Researcher: The target is a PaaI family thioesterase from Cellvibrionales: MMNPESFNKDDQDNLPGLLGIKVLEVGKSRLVAKLDVTRKHMAINGYLHAGSVISLADSSAGYGCMANLPEDATGFTTIEIKSNLLGTVTKGTVRCVASCIHSGRTTQIWECEVISEDSKKMLAKFSCTQLILYR

The starting binder is a nanobody, with each chain numbered sequentially: EVQLVESGGGLVQPGGSLRLSCTTSTSLDSLNVVGWYRQAPGKQRELVASINKRGDSAYADSMKGRFTISRDNARNTVFLEMNNLTTEDTAVYYCNAIRGEGSTTWLFYWGQGTQVTVSS

The two are predicted to dock like this:
Amino acid sequence: MMNPESFNKDDQDNLPGLLGIKVLEVGKSRLVAKLDVTRKHMAINGYLHAGSVISLADSSAGYGCMANLPEDATGFTTIEIKSNLLGTVTKGTVRCVASCIHSGRTTQIWECEVISEDSKKMLAKFSCTQLILYR
Amino acid sequence: EVQLVESGGGLVQPGGSLRLSCTTSTSLDSLNVVGWYRQAPGKQRELVASINKRGDSAYADSMKGRFTISRDNARNTVFLEMNNLTTEDTAVYYCNAIRGEGSTTWLFYWGQGTQVTVSS
């Protein structure tokens, strides 16, 4: 089972690292990550950029799938993402909980809730479909 | 297609040391992450250590201080140095590699494993 340290170290020089995304927990069918909001996460309107939120959720769901692949799978690819943006923040810590709501042989569906830690306000609901690959 | 070949396993006494090698059929620079996993009888496969193409390493908590992962790009080989071995380290050790392909695809490759047995 992969762990938070491996995910965080492996991506520290890639987009998740650039955004400060940190995996906190890796579980069976669940993964928790966060980011601490900075000025560089903001859009021109002064609020958290939708791309920052989507990147946190997409990374969390991808890591969740990596940690929960079927034993004989040889990989996966993301074929669909959808995000409903429901709120925003200008500072603080944003937490993402990714949950696997369907795990079949050829597909996994992951949903993410993105929440402000301080206000408990829901910022986004995210869903994605991972296609599981075999030789 | 990426092939991974492990070597260096064997029988060792408690307190002993081993070095495992994983030789890859492609340049290590083409692999995003290479790691070592282990599986003891009746248990799930668990991460031991991983190293990315920049040389950043990560370890499972129980391995910290005893195990060291490293890479040699010239020989396309990733090493796992194991020290102060106990009977709880007895397992098949597998090399794993992760390669991204395109913008959304991740591929995983596994070796056939090498047995490590720690016994008096």

Modeller: All structures and outcomes here are computed predictions, with no measurements behind them.

Researcher: The first step is S to T at binder position 57, whose backbone hydrogen-bonds to target K9. Does the variant bind more tightly?

Modeller: No, predicted binding is essentially unchanged. T57 keeps that bond, which needs no particular side chain, while binder Y59 loses its backbone bond to target N3. The starting design remains the current lead.

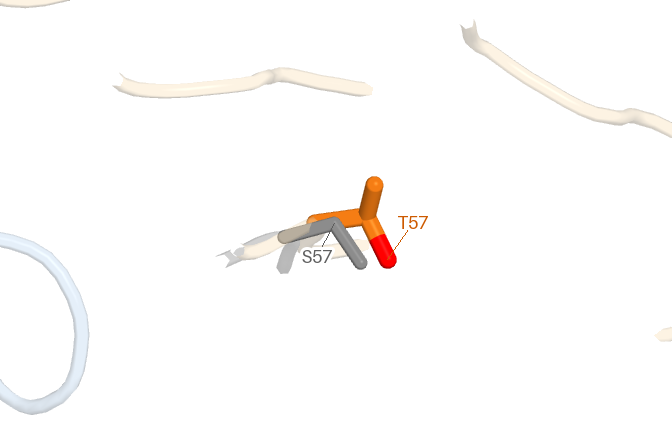
Binder S to T at position 57, with the old side chain gray and the new orange; target residues, blue in other close-ups, are too distant to appear. Dashes in these pictures mark polar contacts in a single prediction; a bond that most other predictions lack is treated as absent in the text.

Researcher: Binder F108 rests against target M66, L69, T74, G75 and F76. Does F to L at position 108 weaken the interaction?

Modeller: No, the modelled interaction is essentially unaffected. Leucine keeps M66, L69 and a backbone bond to target T74, so a smaller hydrophobic residue seems sufficient. The lead stays.

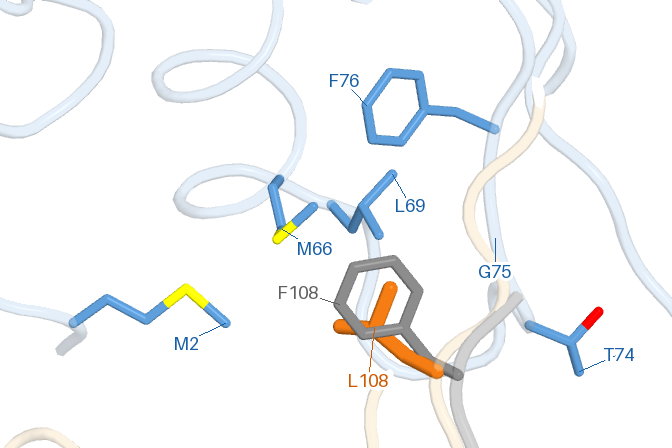
F to L at position 108, beside target M66, L69 and F76.

Researcher: Binder T104 hydrogen-bonds to target T77 and T78. Does T to R at position 104 weaken or strengthen the grip?

Modeller: Neither, by prediction, so threonine stays. Arginine keeps the backbone bonds and trades a side-chain bond to T77 for one to T78's backbone. The main chain probably matters most along this target strand.

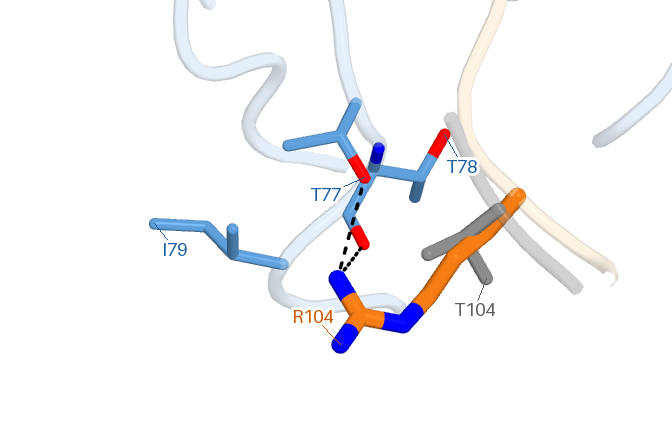
T to R at position 104, near target T77, T78 and I79.

Researcher: Binder V33 touches target D10, and binder L107 grazes target T74, G75 and L133. Would V to T at position 33 with L to F at position 107 be a gain or a loss?

Modeller: Neither is predicted, and the pair is dropped. T33 adds a hydrogen bond to D10 and F107 settles against L133; these contacts don't explain the lack of benefit.

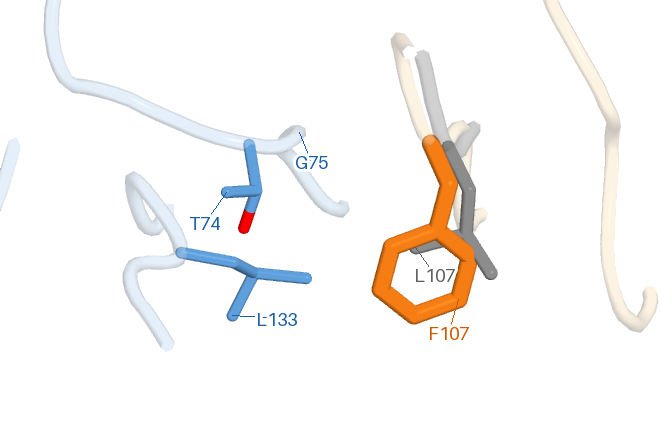
L to F at position 107, with target T74, G75 and L133.

Researcher: Binder I98 brushes target M2, while binder F108 covers the target's patch around M66. How does I to A at position 98 with F to V at position 108 alter recognition?

Modeller: Computed recognition is about the same, so neither is kept. A98 just reaches M66. V108 holds target M66, L69 and the T74 backbone bond, again suggesting that a smaller nonpolar group can serve.

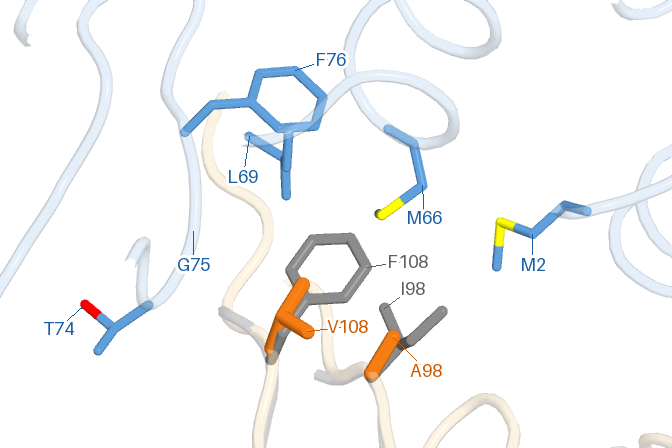
I to A at position 98 and F to V at position 108, near target M2, M66 and L69.

Researcher: On that same patch, does F to T at position 108 make the binder stickier?

Modeller: No, it is predicted to be less sticky and is discarded. No reliable pose emerges, so its contacts are unknown. Threonine is about valine's size, which suggests that its hydroxyl suits this greasy surface poorly.

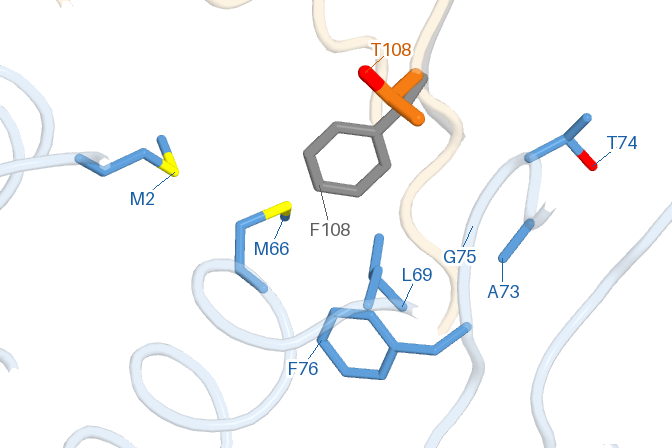
F to T at position 108, with target M66, L69 and F76.

Researcher: Binder T105 lies against target T77 and hydrogen-bonds to it. Does T to A at position 105 give tighter binding?

Modeller: No; predicted binding is far weaker, and threonine stays. There is no trustworthy pose to inspect, but alanine lacks both the hydroxyl and the branch that probably secure the loop against T77.

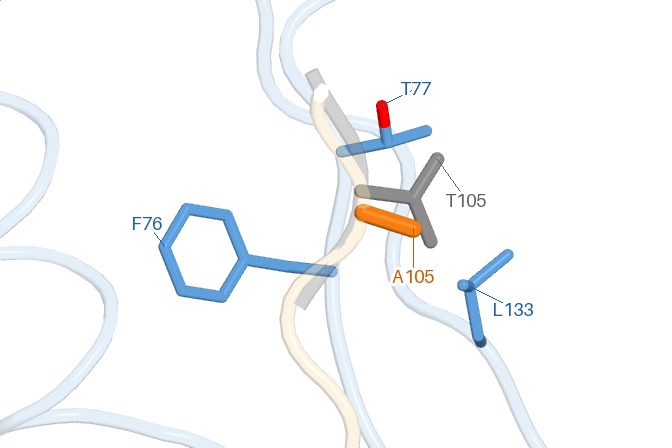
T to A at position 105, near target F76, T77 and L133.

Researcher: Back at binder T104, bonded to target T77 and T78, does T to F at position 104 weaken the interaction?

Modeller: No, it is essentially unaffected in the model. Phenylalanine retains only the backbone bonds, supporting the idea that this side chain contributes little. The lead is unchanged.

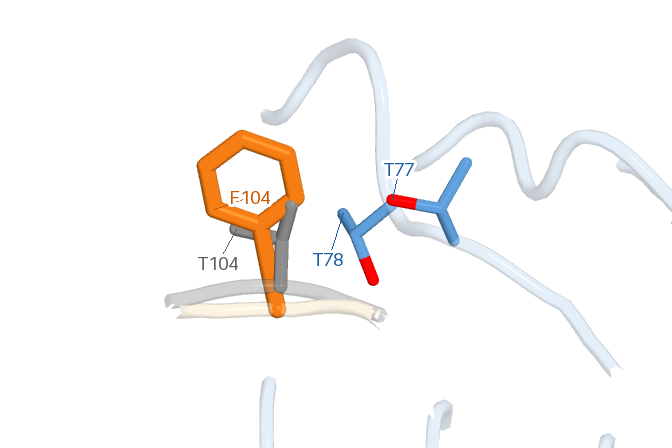
T to F at position 104, beside target T77 and T78.

Researcher: Binder A58 touches target E5 and S6, and binder T104 adjoins target T77 and T78. Does A to S at position 58 with T to S at position 104 loosen or strengthen the grip?

Modeller: Neither; the expected grip is similar, so both are left behind. S58 touches only S6. S104 keeps threonine's contacts and adds a bond to T78's backbone. Such modest substitutions may simply disturb little.

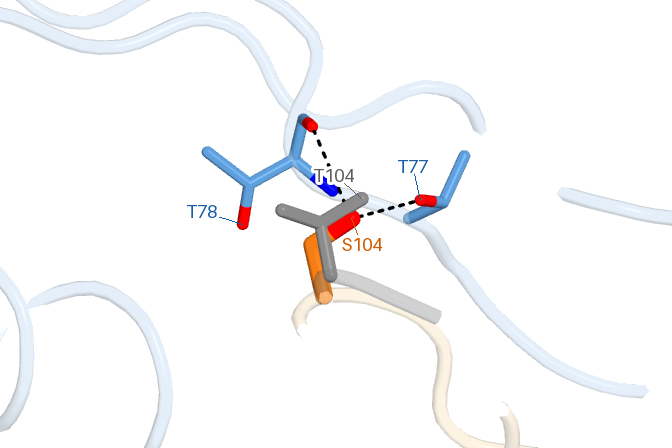
T to S at position 104, beside target T77 and T78.

Researcher: Binder L107 only skims target T74, G75 and L133. Would L to W at position 107 be a gain or a loss?

Modeller: A predicted gain, making this the current lead. Tryptophan lies against those residues and reaches target R135. Its broad ring system probably covers surface that leucine, and the phenylalanine in the earlier pair, cannot span.

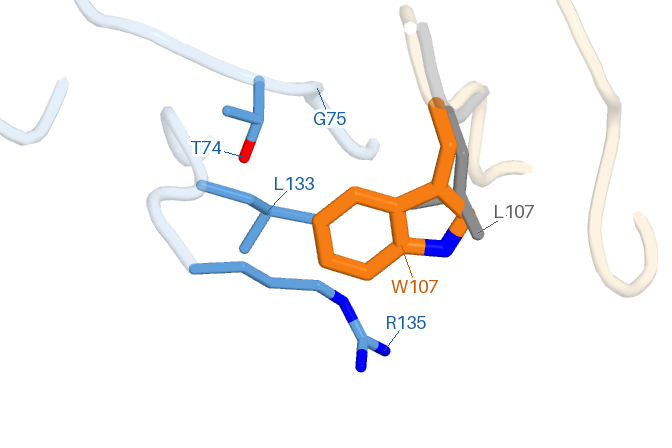
L to W at position 107, with target T74, G75, L133 and R135.

Researcher: Binder D56 hydrogen-bonds to target Q12. How does D to S at position 56 alter recognition?

Modeller: Modelled recognition improves, and serine joins the lead. It keeps the bond and nestles against Q12. Binder S50 and N52 gain bonds to target D10, and binder E1 forms a salt bridge with target R135. Binder R54 loses its bridge to target D13, and binder S57 and Y59 lose backbone bonds. Removing a negative charge near the acidic D10 and D13 plausibly helps.

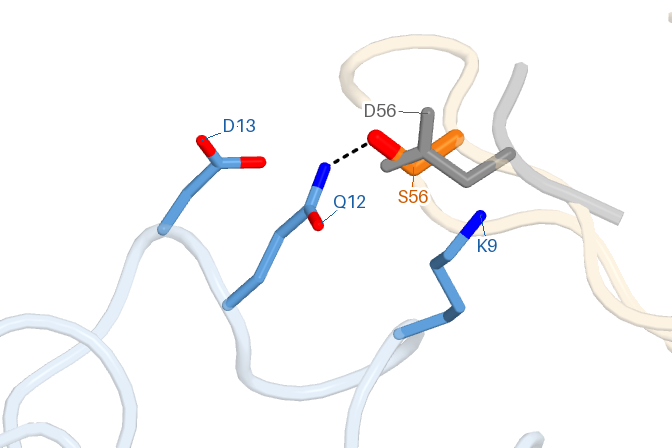
D to S at position 56, near target K9, Q12 and D13.

Researcher: Binder W106 sits on target M66 and F76, pairing backbones with F76. Does W to Y at position 106 make the binder stickier?

Modeller: Yes, stickier by prediction, and it is carried forward. Tyrosine makes the same contacts, while binder Y59 regains its bond to target N3 and binder E1 loses its salt bridge. The smaller ring may fit better, but the contacts don't settle why.

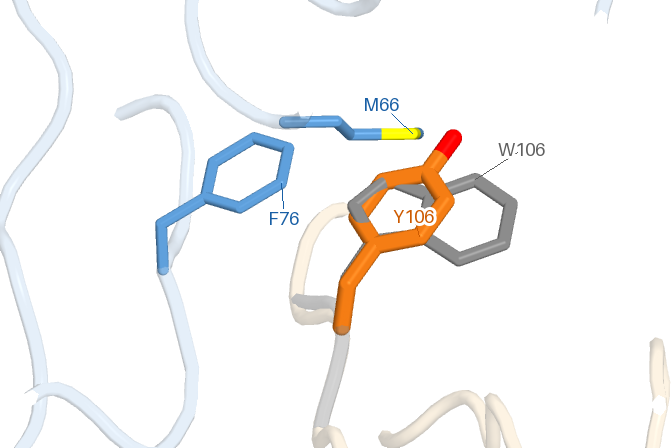
W to Y at position 106, beside target M66 and F76.

Researcher: In the current lead, S56 hydrogen-bonds to target Q12 and D13. Does S to T at position 56 tighten binding?

Modeller: No; computed binding is weaker, so serine stays. T56 engages D13 but loses Q12, while binder V33 and N52 lose contacts around target K9 and D10. The extra methyl may push the loop out of place.

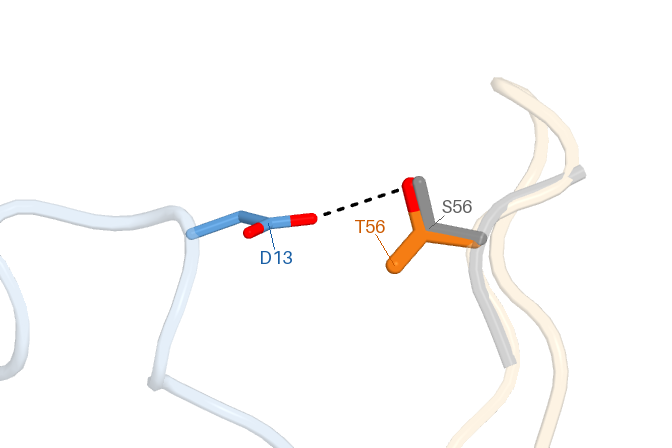
S to T at position 56 near target D13, with the old binder laid onto the new pose.

Researcher: Binder S56 bonds to target Q12 and D13, and binder Y106 covers target M66 and F76. Does S to D at position 56 with Y to D at position 106 weaken the interaction?

Modeller: Yes, the predicted interaction is much weaker, and both are rejected. D56 puts a negative charge beside D13; D106 keeps F76 but loses M66. Aspartate at 56 has already compared poorly with serine, and a charge on the hydrophobic patch probably costs too, though their shares are unclear.

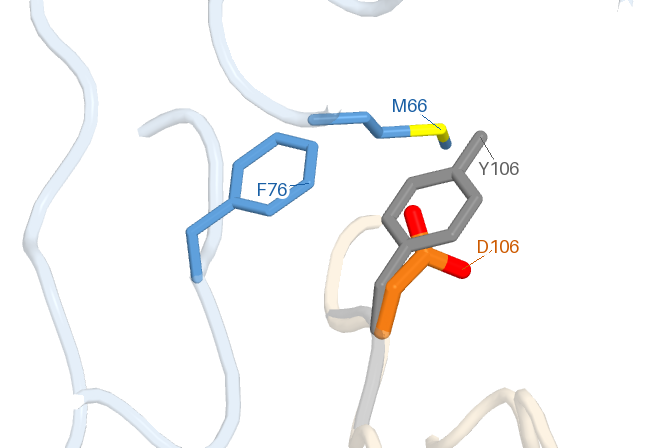
Y to D at position 106, beside target M66 and F76.

Researcher: Binder S50 hydrogen-bonds to target D10, and binder A58 touches target E5, S6 and K9. What does S to V at position 50 with A to G at position 58 do to the grip?

Modeller: It greatly weakens the modelled grip, so the lead stands. V50 meets K9 instead of D10, G58 merely grazes target Q12, and other contacts rearrange. Losing the hydroxyl, losing alanine's methyl, or both could be responsible.

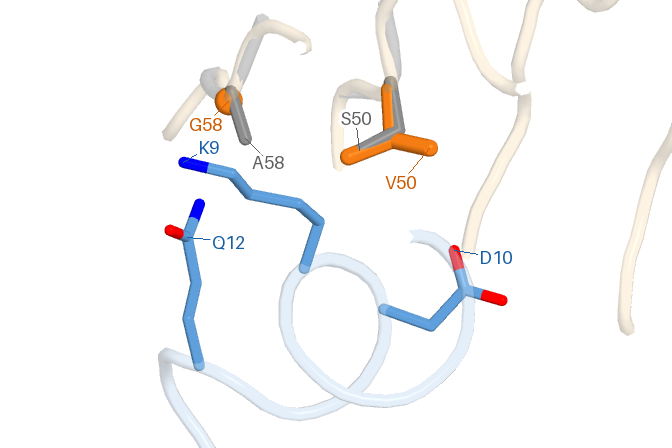
S to V at position 50 and A to G at position 58 near target K9, D10 and Q12, with the old binder laid onto the new pose.

Researcher: Binder F108 now contacts target L69, T74, G75 and F76. Would F to Y at position 108 be a gain or a loss?

Modeller: A large predicted loss; phenylalanine stays. The pose shifts, with tyrosine against target M66 and F76, still backbone-bonded to T74. Binder V33 and N52 lose contacts around target K9 and D10. As with threonine, a hydroxyl seems unwelcome here.

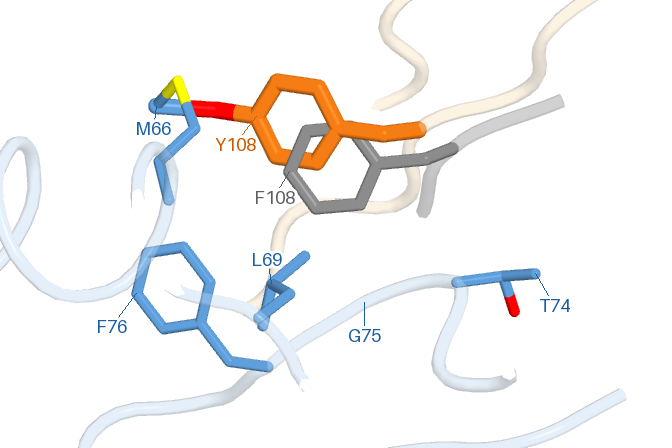
F to Y at position 108, with target M66, L69 and F76.

Researcher: Binder R54 leans on target D13. How does R to S at position 54 alter recognition?

Modeller: Predicted recognition is essentially unchanged, as is the lead. Serine hardly reaches D13, suggesting that arginine, already without its salt bridge, adds little.

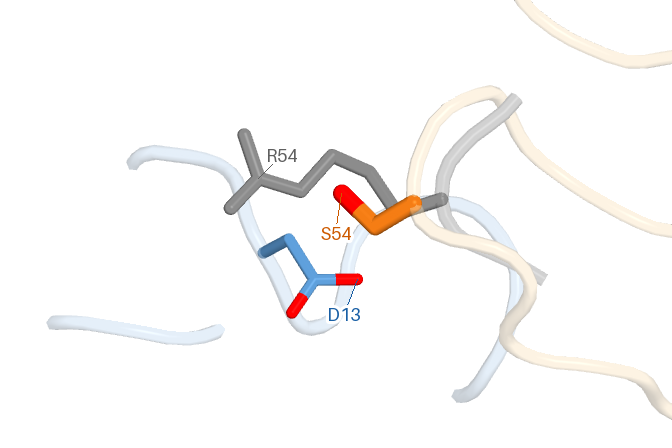
R to S at position 54, near target D13.

Researcher: Binder S57 brushes target K9, and binder A58 rests on target E5, S6 and K9. Does S to T at position 57 with A to Y at position 58 make the binder stickier?

Modeller: Yes, it is expected to be stickier, and both are kept. T57 still only brushes K9. Y58 keeps alanine's contacts and also touches and hydrogen-bonds to target N3, although binder N52 and Y59 lose bonds to K9 and N3 respectively. Tyrosine is the likelier contributor, since T57 alone is neutral in the starting design, but no step isolates it.

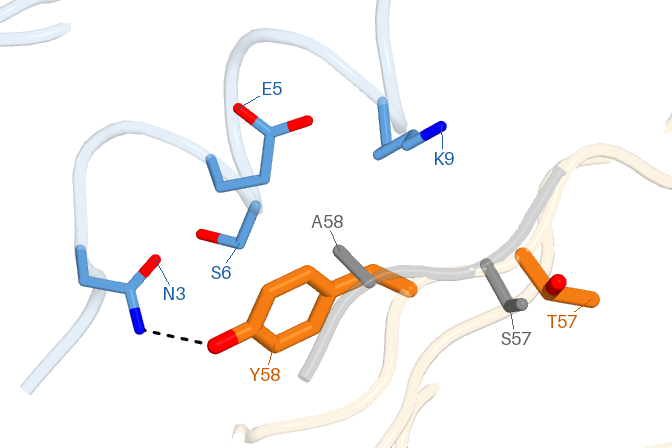
S to T at position 57 and A to Y at position 58, with target N3, E5, S6 and K9.

Researcher: Which design is best overall?

Modeller: The current lead, carrying S56, T57, Y58, Y106 and W107, is predicted to bind far better than the start, with a confidently modelled interface: EVQLVESGGGLVQPGGSLRLSCTTSTSLDSLNVVGWYRQAPGKQRELVASINKRGSTYYADSMKGRFTISRDNARNTVFLEMNNLTTEDTAVYYCNAIRGEGSTTYWFYWGQGTQVTVSS

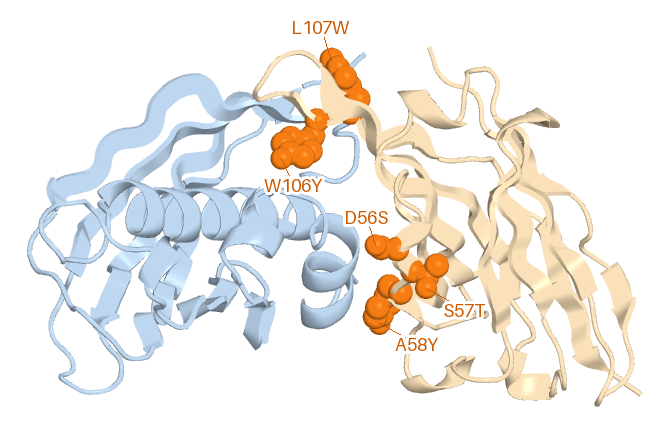
The final complex, with the target pale blue, the binder pale orange and side chains that differ from the start as orange spheres.

Researcher: What does this target want from a binder?

Modeller: The predictions favor a CDR3 loop that pairs its backbone with the target strand from T74 to T78. Binder position 104 tolerates varied side chains, but 105 prefers threonine to alanine. They favor tyrosine at 106 over target M66 and F76, broad tryptophan at 107 reaching target L133 and R135, and a nonpolar residue at 108.

In the binder's CDR2 loop, facing the target's N-terminal region, they favor small, uncharged serine at 56 and the T57 and Y58 pair, probably with S50 bonding to target D10. They disfavor aspartate or threonine at 56, hydroxyls at 108, V50 combined with G58, and probably aspartate at 106.